The target is a peptidase inhibitor family I36 protein from Streptomyces, and the binder is a 72-residue minibinder.

Target sequence: MGHTGRCASSHICLYYGSGESGAKFTRAYDDNSAKITLAIPDLAGYTFDSSGSGAGQAVKNNAASAEIYGSHCSMWVYYNSNYGGNIDYFGDSSYGQLWYTYNQNASLKAGCP
Starting binder sequence: VNLGGPSMPMRFNNKPELIKKTAKYLKSLGVRAEIEDGALFISLESFERALKRLGIKEDPPEALRRIVEALR

Every structure and every effect on binding described here is computed from predicted models; none has been measured.

## M to L at position 8

Can M to L at position 8, in the binder's first strand, be regarded as beneficial for engagement of the target? No, it is predicted to be detrimental, by a plain margin. M8 lies against the target's I87 and Y89, and L8 touches the same two residues. The contacts therefore don't explain the loss; perhaps the more flexible M simply fits this patch better. The starting design remains the running best.

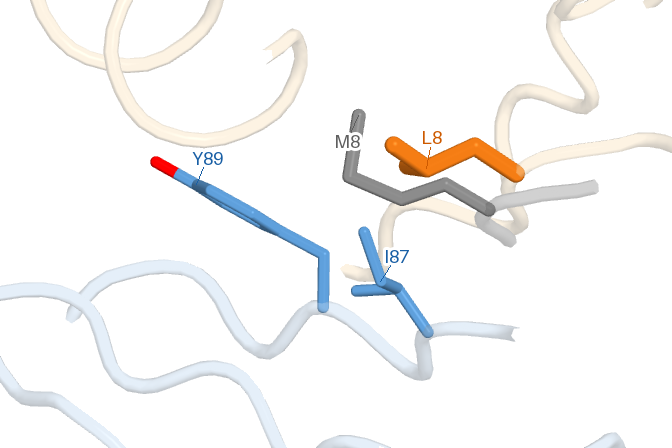
M to L at position 8, beside target residues I87 and Y89, with the old side chain in gray, the new one in orange and the target in blue. Dashes in these pictures mark polar contacts in a single prediction; the text counts only contacts that most of the models share.

## R to Y at position 11

Does R to Y at position 11, further along the same strand, hurt the binder's binding? Yes, the model expects it to hurt badly. R11 pairs through its backbone with the target's Y89 and G91, lies against F90 and W99, and uses its side chain to hydrogen-bond the backbone of Q97. Y11 keeps the pairing, the F90 contact and the Q97 bond, and adds a backbone bond to S94. It loses W99, however, and the binder's S7 loses its backbone pairing with I87. Those losses plausibly outweigh the gain. The change is dropped.

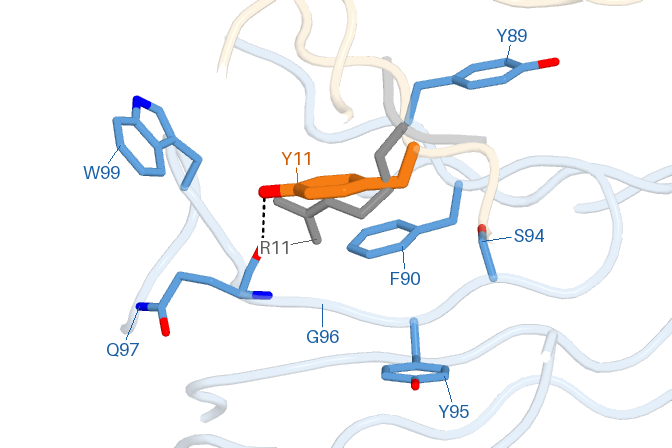
R to Y at position 11, near target residues F90, Q97 and W99.

## L to F at position 64

Would you kindly tell me whether the L to F variant at position 64, in the third helix, is a gain or a loss for binding? Seemingly a loss, and a large one by prediction. L64 rests on the target's Y89, and so does F64, so the listed contacts give no reason. One possibility is that the larger aromatic ring is hard to accommodate here. The running best still has L64.

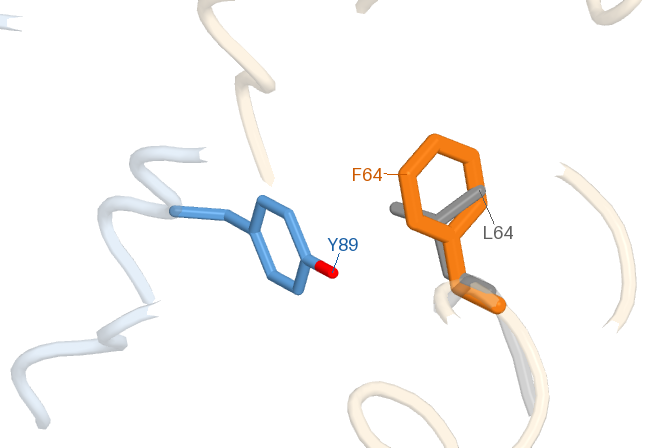
L to F at position 64, facing target residue Y89.

## P to L at position 9

Would P to L at position 9, in the middle of the first strand, tighten or loosen the grip on the target? Tighten it, and by a large margin, according to the model. P9 touches D88, W99 and Y100 and pairs through its backbone with Y89. L9 keeps W99, Y100 and the Y89 pairing, and adds backbone pairing with I87. P lacks the backbone N–H that other residues have, so replacing it probably lets the two strands pair more fully. The gain comes even though D88 is no longer touched and the binder's E62 loses its salt bridge with K109. This variant becomes the running best, and L9 is carried forward.

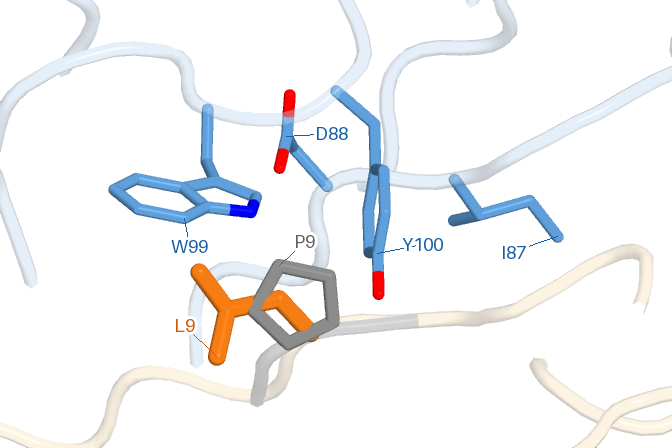
P to L at position 9, near target residues I87, D88, W99 and Y100.

## F to L at 12, N to S at 13, E to P at 62, R to H at 72

What happens to affinity for the target when four changes enter together: F to L at position 12 and N to S at position 13, both in the loop after the first strand, E to P at position 62 in the third helix, and R to H at position 72 at the chain's end? Affinity is predicted to hold about steady. L12 still covers G91 and D92, and S13 keeps most of N13's bonds to S94 and Y95. P62 gives up E62's contacts with I36 and W76, while H72 gives up R72's salt bridge with D92. The predicted pose also shifts: P61 loses W76, I87 and Y89, while V1, R11 and K15 gain contacts. Gains and losses may offset each other, but the four effects can't be separated. None is kept.

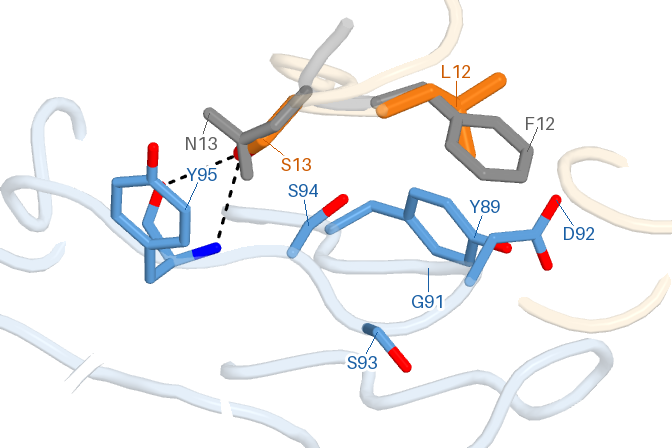
F to L at position 12 and N to S at position 13, near target residues G91, D92, S94 and Y95.

## V to A at position 1

Can V to A at position 1, the very start of the binder, be regarded as beneficial for engagement of the target? No, it is predicted to be inconsequential. V1 makes only slight contact with the target's Y100, and so does A1. With so little contact to begin with, trimming the side chain probably has little to disturb. The running best keeps V1.

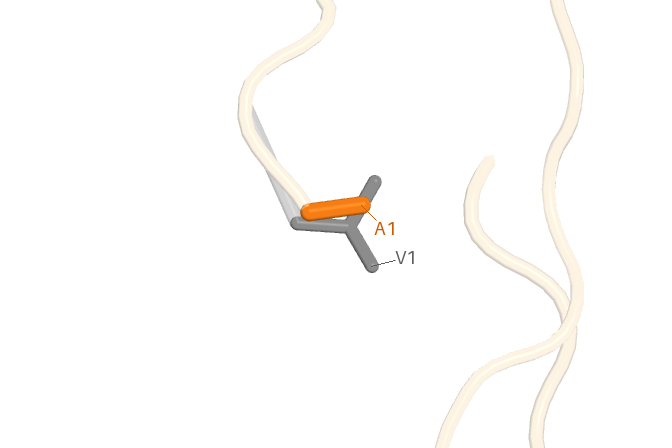
V to A at position 1, where no target residue lies close enough to be drawn.

## R to H at position 65

Does R to H at position 65, in the third helix, hurt the binder's binding? No, predicted binding is essentially unchanged. R65 touches G111, C112 and P113 and hydrogen-bonds the backbone of C112. H65 keeps P113, and swaps the rest for contact with C73 and a hydrogen bond to S74. Nearby, the binder's E69 gains a hydrogen bond to H72 but comes close to D92, which carries the same negative charge. One set of contacts seems to replace another at no net profit. R65 stays.

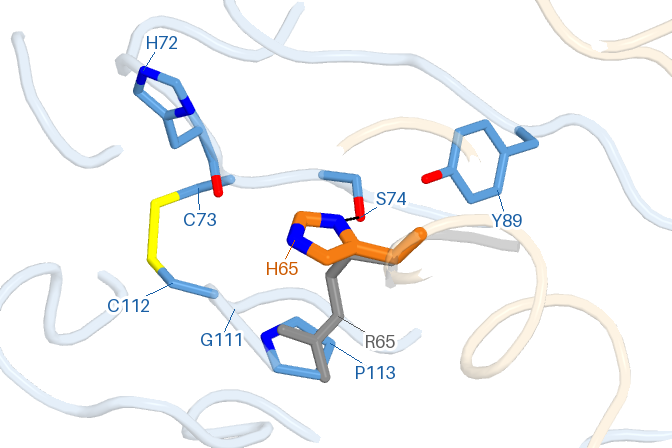
R to H at position 65, near target residues C73, S74, C112 and P113.

## M to Q at position 10

Would you kindly tell me whether the M to Q variant at position 10, in the first strand, is a gain or a loss? Seemingly a loss, and the model makes it a large one. Both M10 and Q10 lie against the target's Y89. Elsewhere the binder even gains, with a salt bridge from K15 to D92 and a hydrogen bond from E69 to H72. The likely reason is polarity: Q brings a polar group to a spot where M offers a greasy surface to an aromatic ring. M10 is retained.

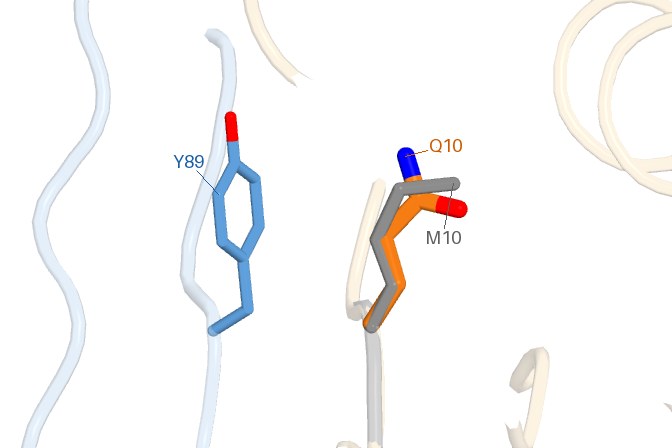
M to Q at position 10, against target residue Y89.

## F to M at 12, R to M at 65, R to Y at 66, E to S at 69

Would four changes made together, F to M at position 12 in the loop and R to M at position 65, R to Y at position 66 and E to S at position 69 in the third helix, tighten or loosen the grip on the target? Tighten it, by a plain margin in the prediction. M12 covers G91 and D92 as F12 does. M65 keeps G111, C112 and P113, adds S74 and W76, and makes a backbone hydrogen bond to Y89. Y66 reaches P113, where R66 has no steady contact, and S69 stays on P113 as E69 does. The broader nonpolar contact around position 65 may help, though nothing here isolates it from the other changes. All four join L9 in the new running best.

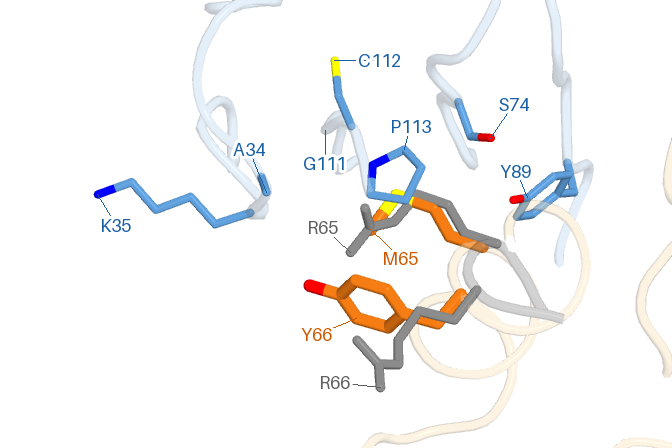
R to M at position 65 and R to Y at position 66, near target residues S74, G111, C112 and P113.

## K to Q at position 15

What happens to affinity for the target when K to Q is introduced at position 15, in the loop? Affinity is predicted to hold steady. K15 forms a salt bridge with the target's D92, and Q15 replaces it with a hydrogen bond to the same residue. R72 also gains a hydrogen bond to H72. A neutral polar partner for D92 seems to serve about as well as a charged one here. K15 remains.

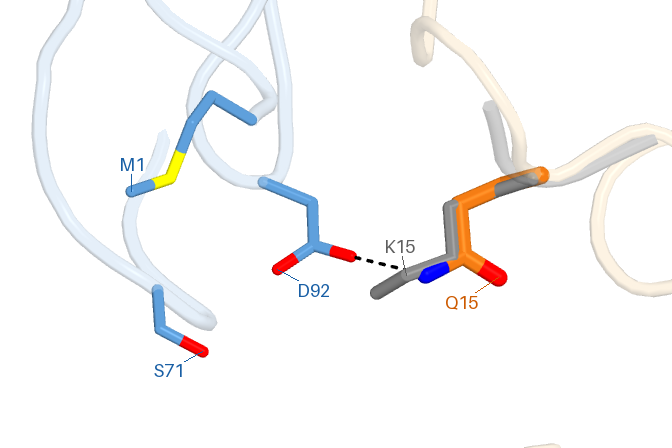
K to Q at position 15, near target residue D92.

## P to I at position 61

Can P to I at position 61, in the third helix, be regarded as beneficial for engagement of the target? No, it is predicted to be detrimental, plainly so. P61 touches W76, I87 and Y89; I61 keeps the first two and loses Y89. Neighbors lose ground too: L64 leaves Y89, M65 leaves S74 and M12 leaves D92. Weaker cover over Y89 is a plausible cause. The running best keeps P61.

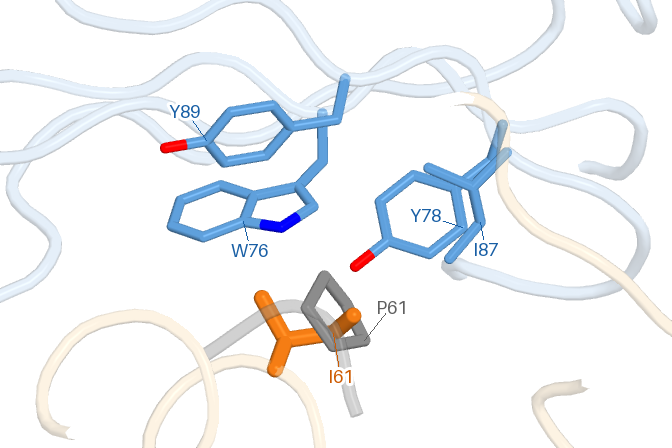
P to I at position 61, near target residues W76, I87 and Y89.

## S to W at position 69

Does S to W at position 69, late in the third helix, hurt the binder's binding? No, binding is essentially unchanged in the model. S69 touches P113, and the much larger W69 touches both P113 and H72, while R72 gains a hydrogen bond to H72. The contacts don't show why this extra reach brings no benefit. S69 stays in place.

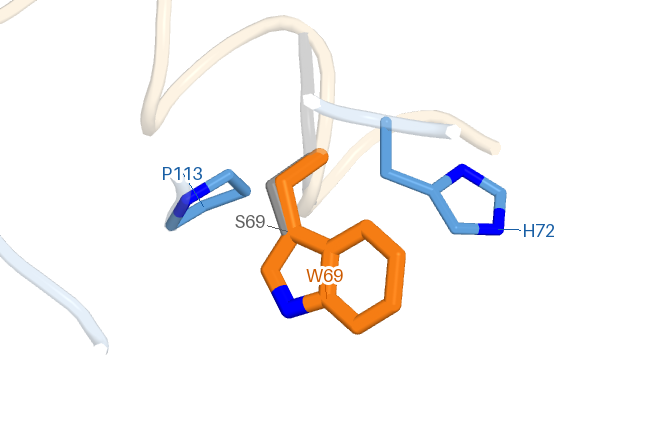
S to W at position 69, near target residues H72 and P113.

## S to R at 7, L to E at 9, R to L at 11, M to V at 65

Would you kindly tell me whether a variant with S to R at position 7, L to E at position 9 and R to L at position 11, all in the first strand, plus M to V at position 65 in the third helix, is a gain or a loss? Seemingly a loss, of plain size in the prediction. R7 keeps S7's contacts with N86, I87 and Y100. E9 keeps L9's pairing but sits near D88, another negative charge. L11 loses R11's side-chain bond to Q97 and its contact with G96, and V65 loses S74, G111 and the backbone bond to Y89. Repulsion between E9 and D88 may contribute, but the blame can't be divided. All four are dropped.

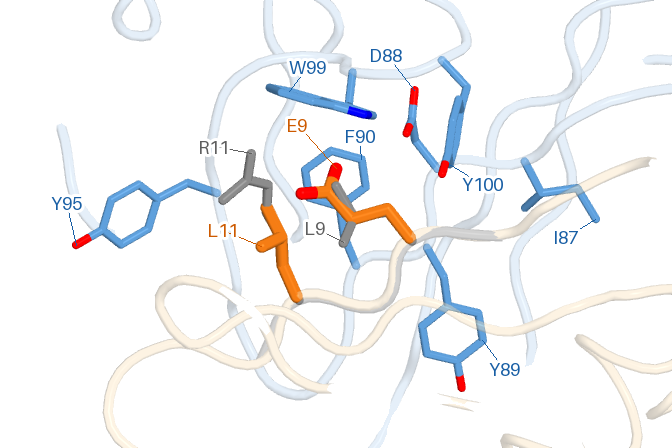
L to E at position 9 and R to L at position 11, near target residues D88, F90, W99 and Y100.

## R to L at position 72

Would R to L at position 72, the binder's last residue, tighten or loosen the grip on the target? Neither, likely, says the model. R72 touches H72 and forms a salt bridge with D92, whereas L72 has no steady contact with the target. Meanwhile N14 picks up contacts with G2 and the backbone of D92, which may make up for what is lost. R72 is kept.

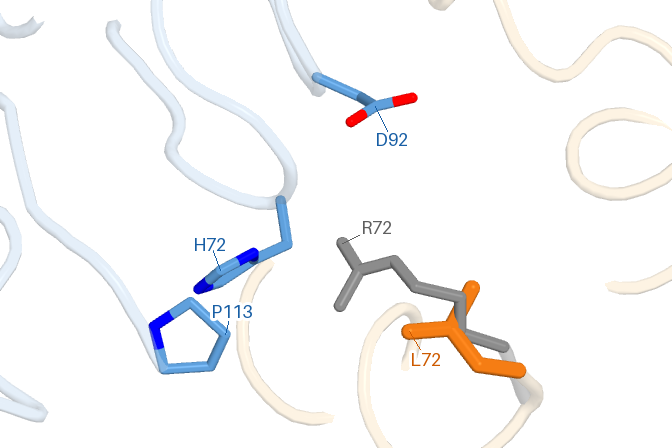
R to L at position 72, near target residues H72 and D92.

## M to T at 12, N to L at 13, F to G at 41, Y to V at 66

What happens to affinity for the target when M to T at position 12 and N to L at position 13 in the loop, F to G at position 41 in the third strand, and Y to V at position 66 in the third helix are introduced together? Affinity is predicted to fall, by a plain margin. T12 has only a light hold on G91 and D92, and L13 loses N13's hydrogen bonds to S94 and Y95. G41 has no side chain to cover W99 and Y100 as F41 does, and V66 only grazes P113. Lost nonpolar contact is a reasonable suspect, though no single change can be singled out. The running best stands.

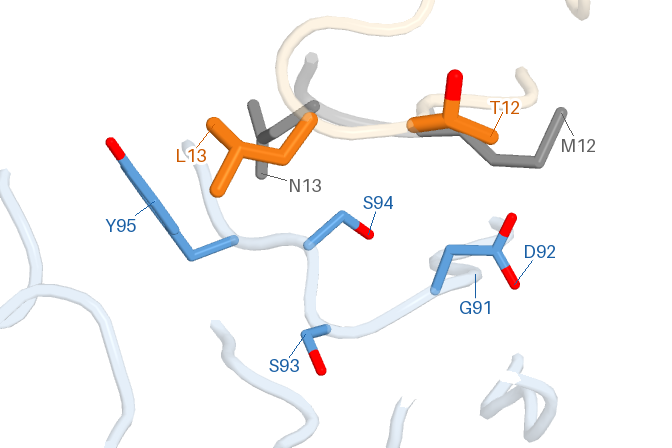
M to T at position 12 and N to L at position 13, near target residues G91, D92, S94 and Y95.

## M to I at 10, N to D at 13, E to K at 62, S to E at 69

Can M to I at position 10 in the first strand, N to D at position 13 in the loop, and E to K at position 62 and S to E at position 69 in the third helix be regarded, together, as beneficial? No, the set is predicted to be inconsequential. I10 still covers Y89, and K62 still touches I36 and W76. D13 keeps only faint contact with S94 and Y95, while E69 gains H72. R11 also loses its bond to Q97, and M65 loses W76. Gains may be balancing losses, but the separate effects stay hidden. None is carried forward.

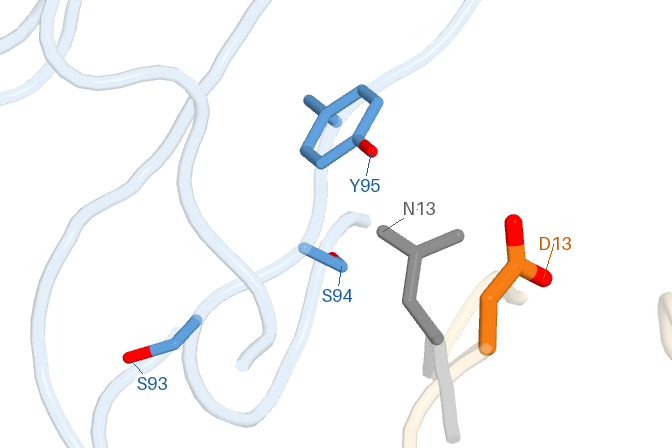
N to D at position 13, near target residues S94 and Y95.

## N to A at position 13

Does N to A at position 13, in the loop, hurt the binder's binding? No, predicted binding is essentially unchanged. N13 bonds to S94 and to the backbone of Y95 and touches both residues; A13 keeps only contact with S94. Those polar bonds probably add little in total. N13 stays.

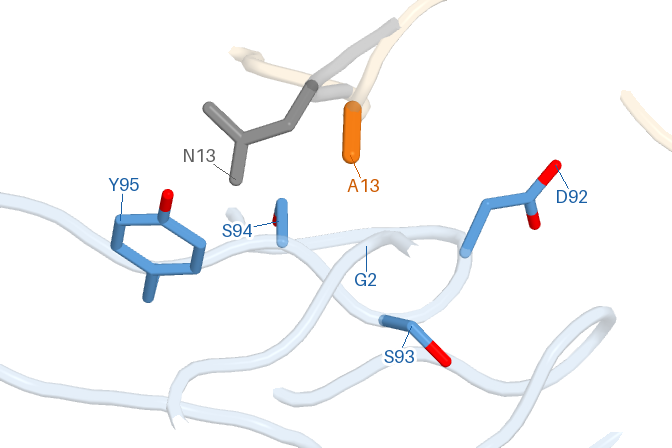
N to A at position 13, near target residues S94 and Y95.

## What this target wants from a binder

The overall best is the variant that added M12, M65, Y66 and S69 to L9. It is predicted to bind far better than the starting design.

Final binder sequence: VNLGGPSMLMRMNNKPELIKKTAKYLKSLGVRAEIEDGALFISLESFERALKRLGIKEDPPEALMYIVSALR

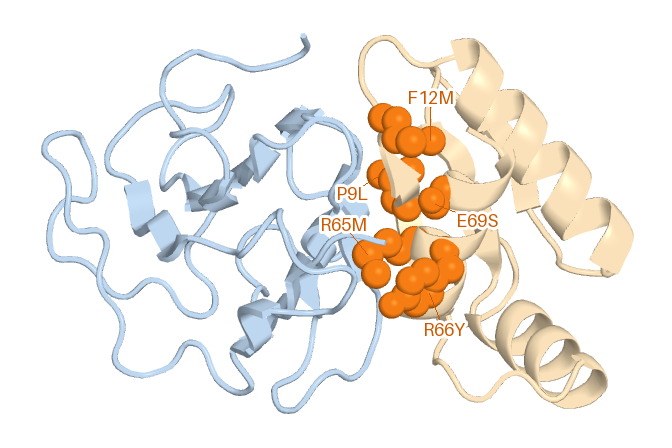
The whole final complex, with the target in pale blue, the binder in pale orange and the side chains that differ from the start as orange spheres.

The predictions favor a first strand that pairs closely with the target's I87 to G91 edge. Position 9 wants a nonpolar residue that leaves the backbone free to pair: L is strongly preferred to P, and E, tried only in company, is a risk beside D88. Position 8 favors M over L. Position 10 needs a nonpolar side chain over Y89; M serves, I appears tolerable, and Q is costly. R is the best choice tried at position 11, where Y costs much and L appeared only in a losing set.

The third helix supplies the other half of the grip. P61 and L64 are best left alone, since I and F respectively are predicted to weaken binding. M at 65 and Y at 66 arrived in a winning group, so nonpolar contact near W76 and P113 looks promising but unproven residue by residue.

The edges are more forgiving. Positions 1, 15 and 72 tolerate the single changes tried, as does position 13 with A and position 69 with W. Extra contacts or charges there bring no predicted gain. The predictions favor spending effort on the central strand and the nonpolar helix face, and avoiding polar groups over Y89 or negative charge beside D88.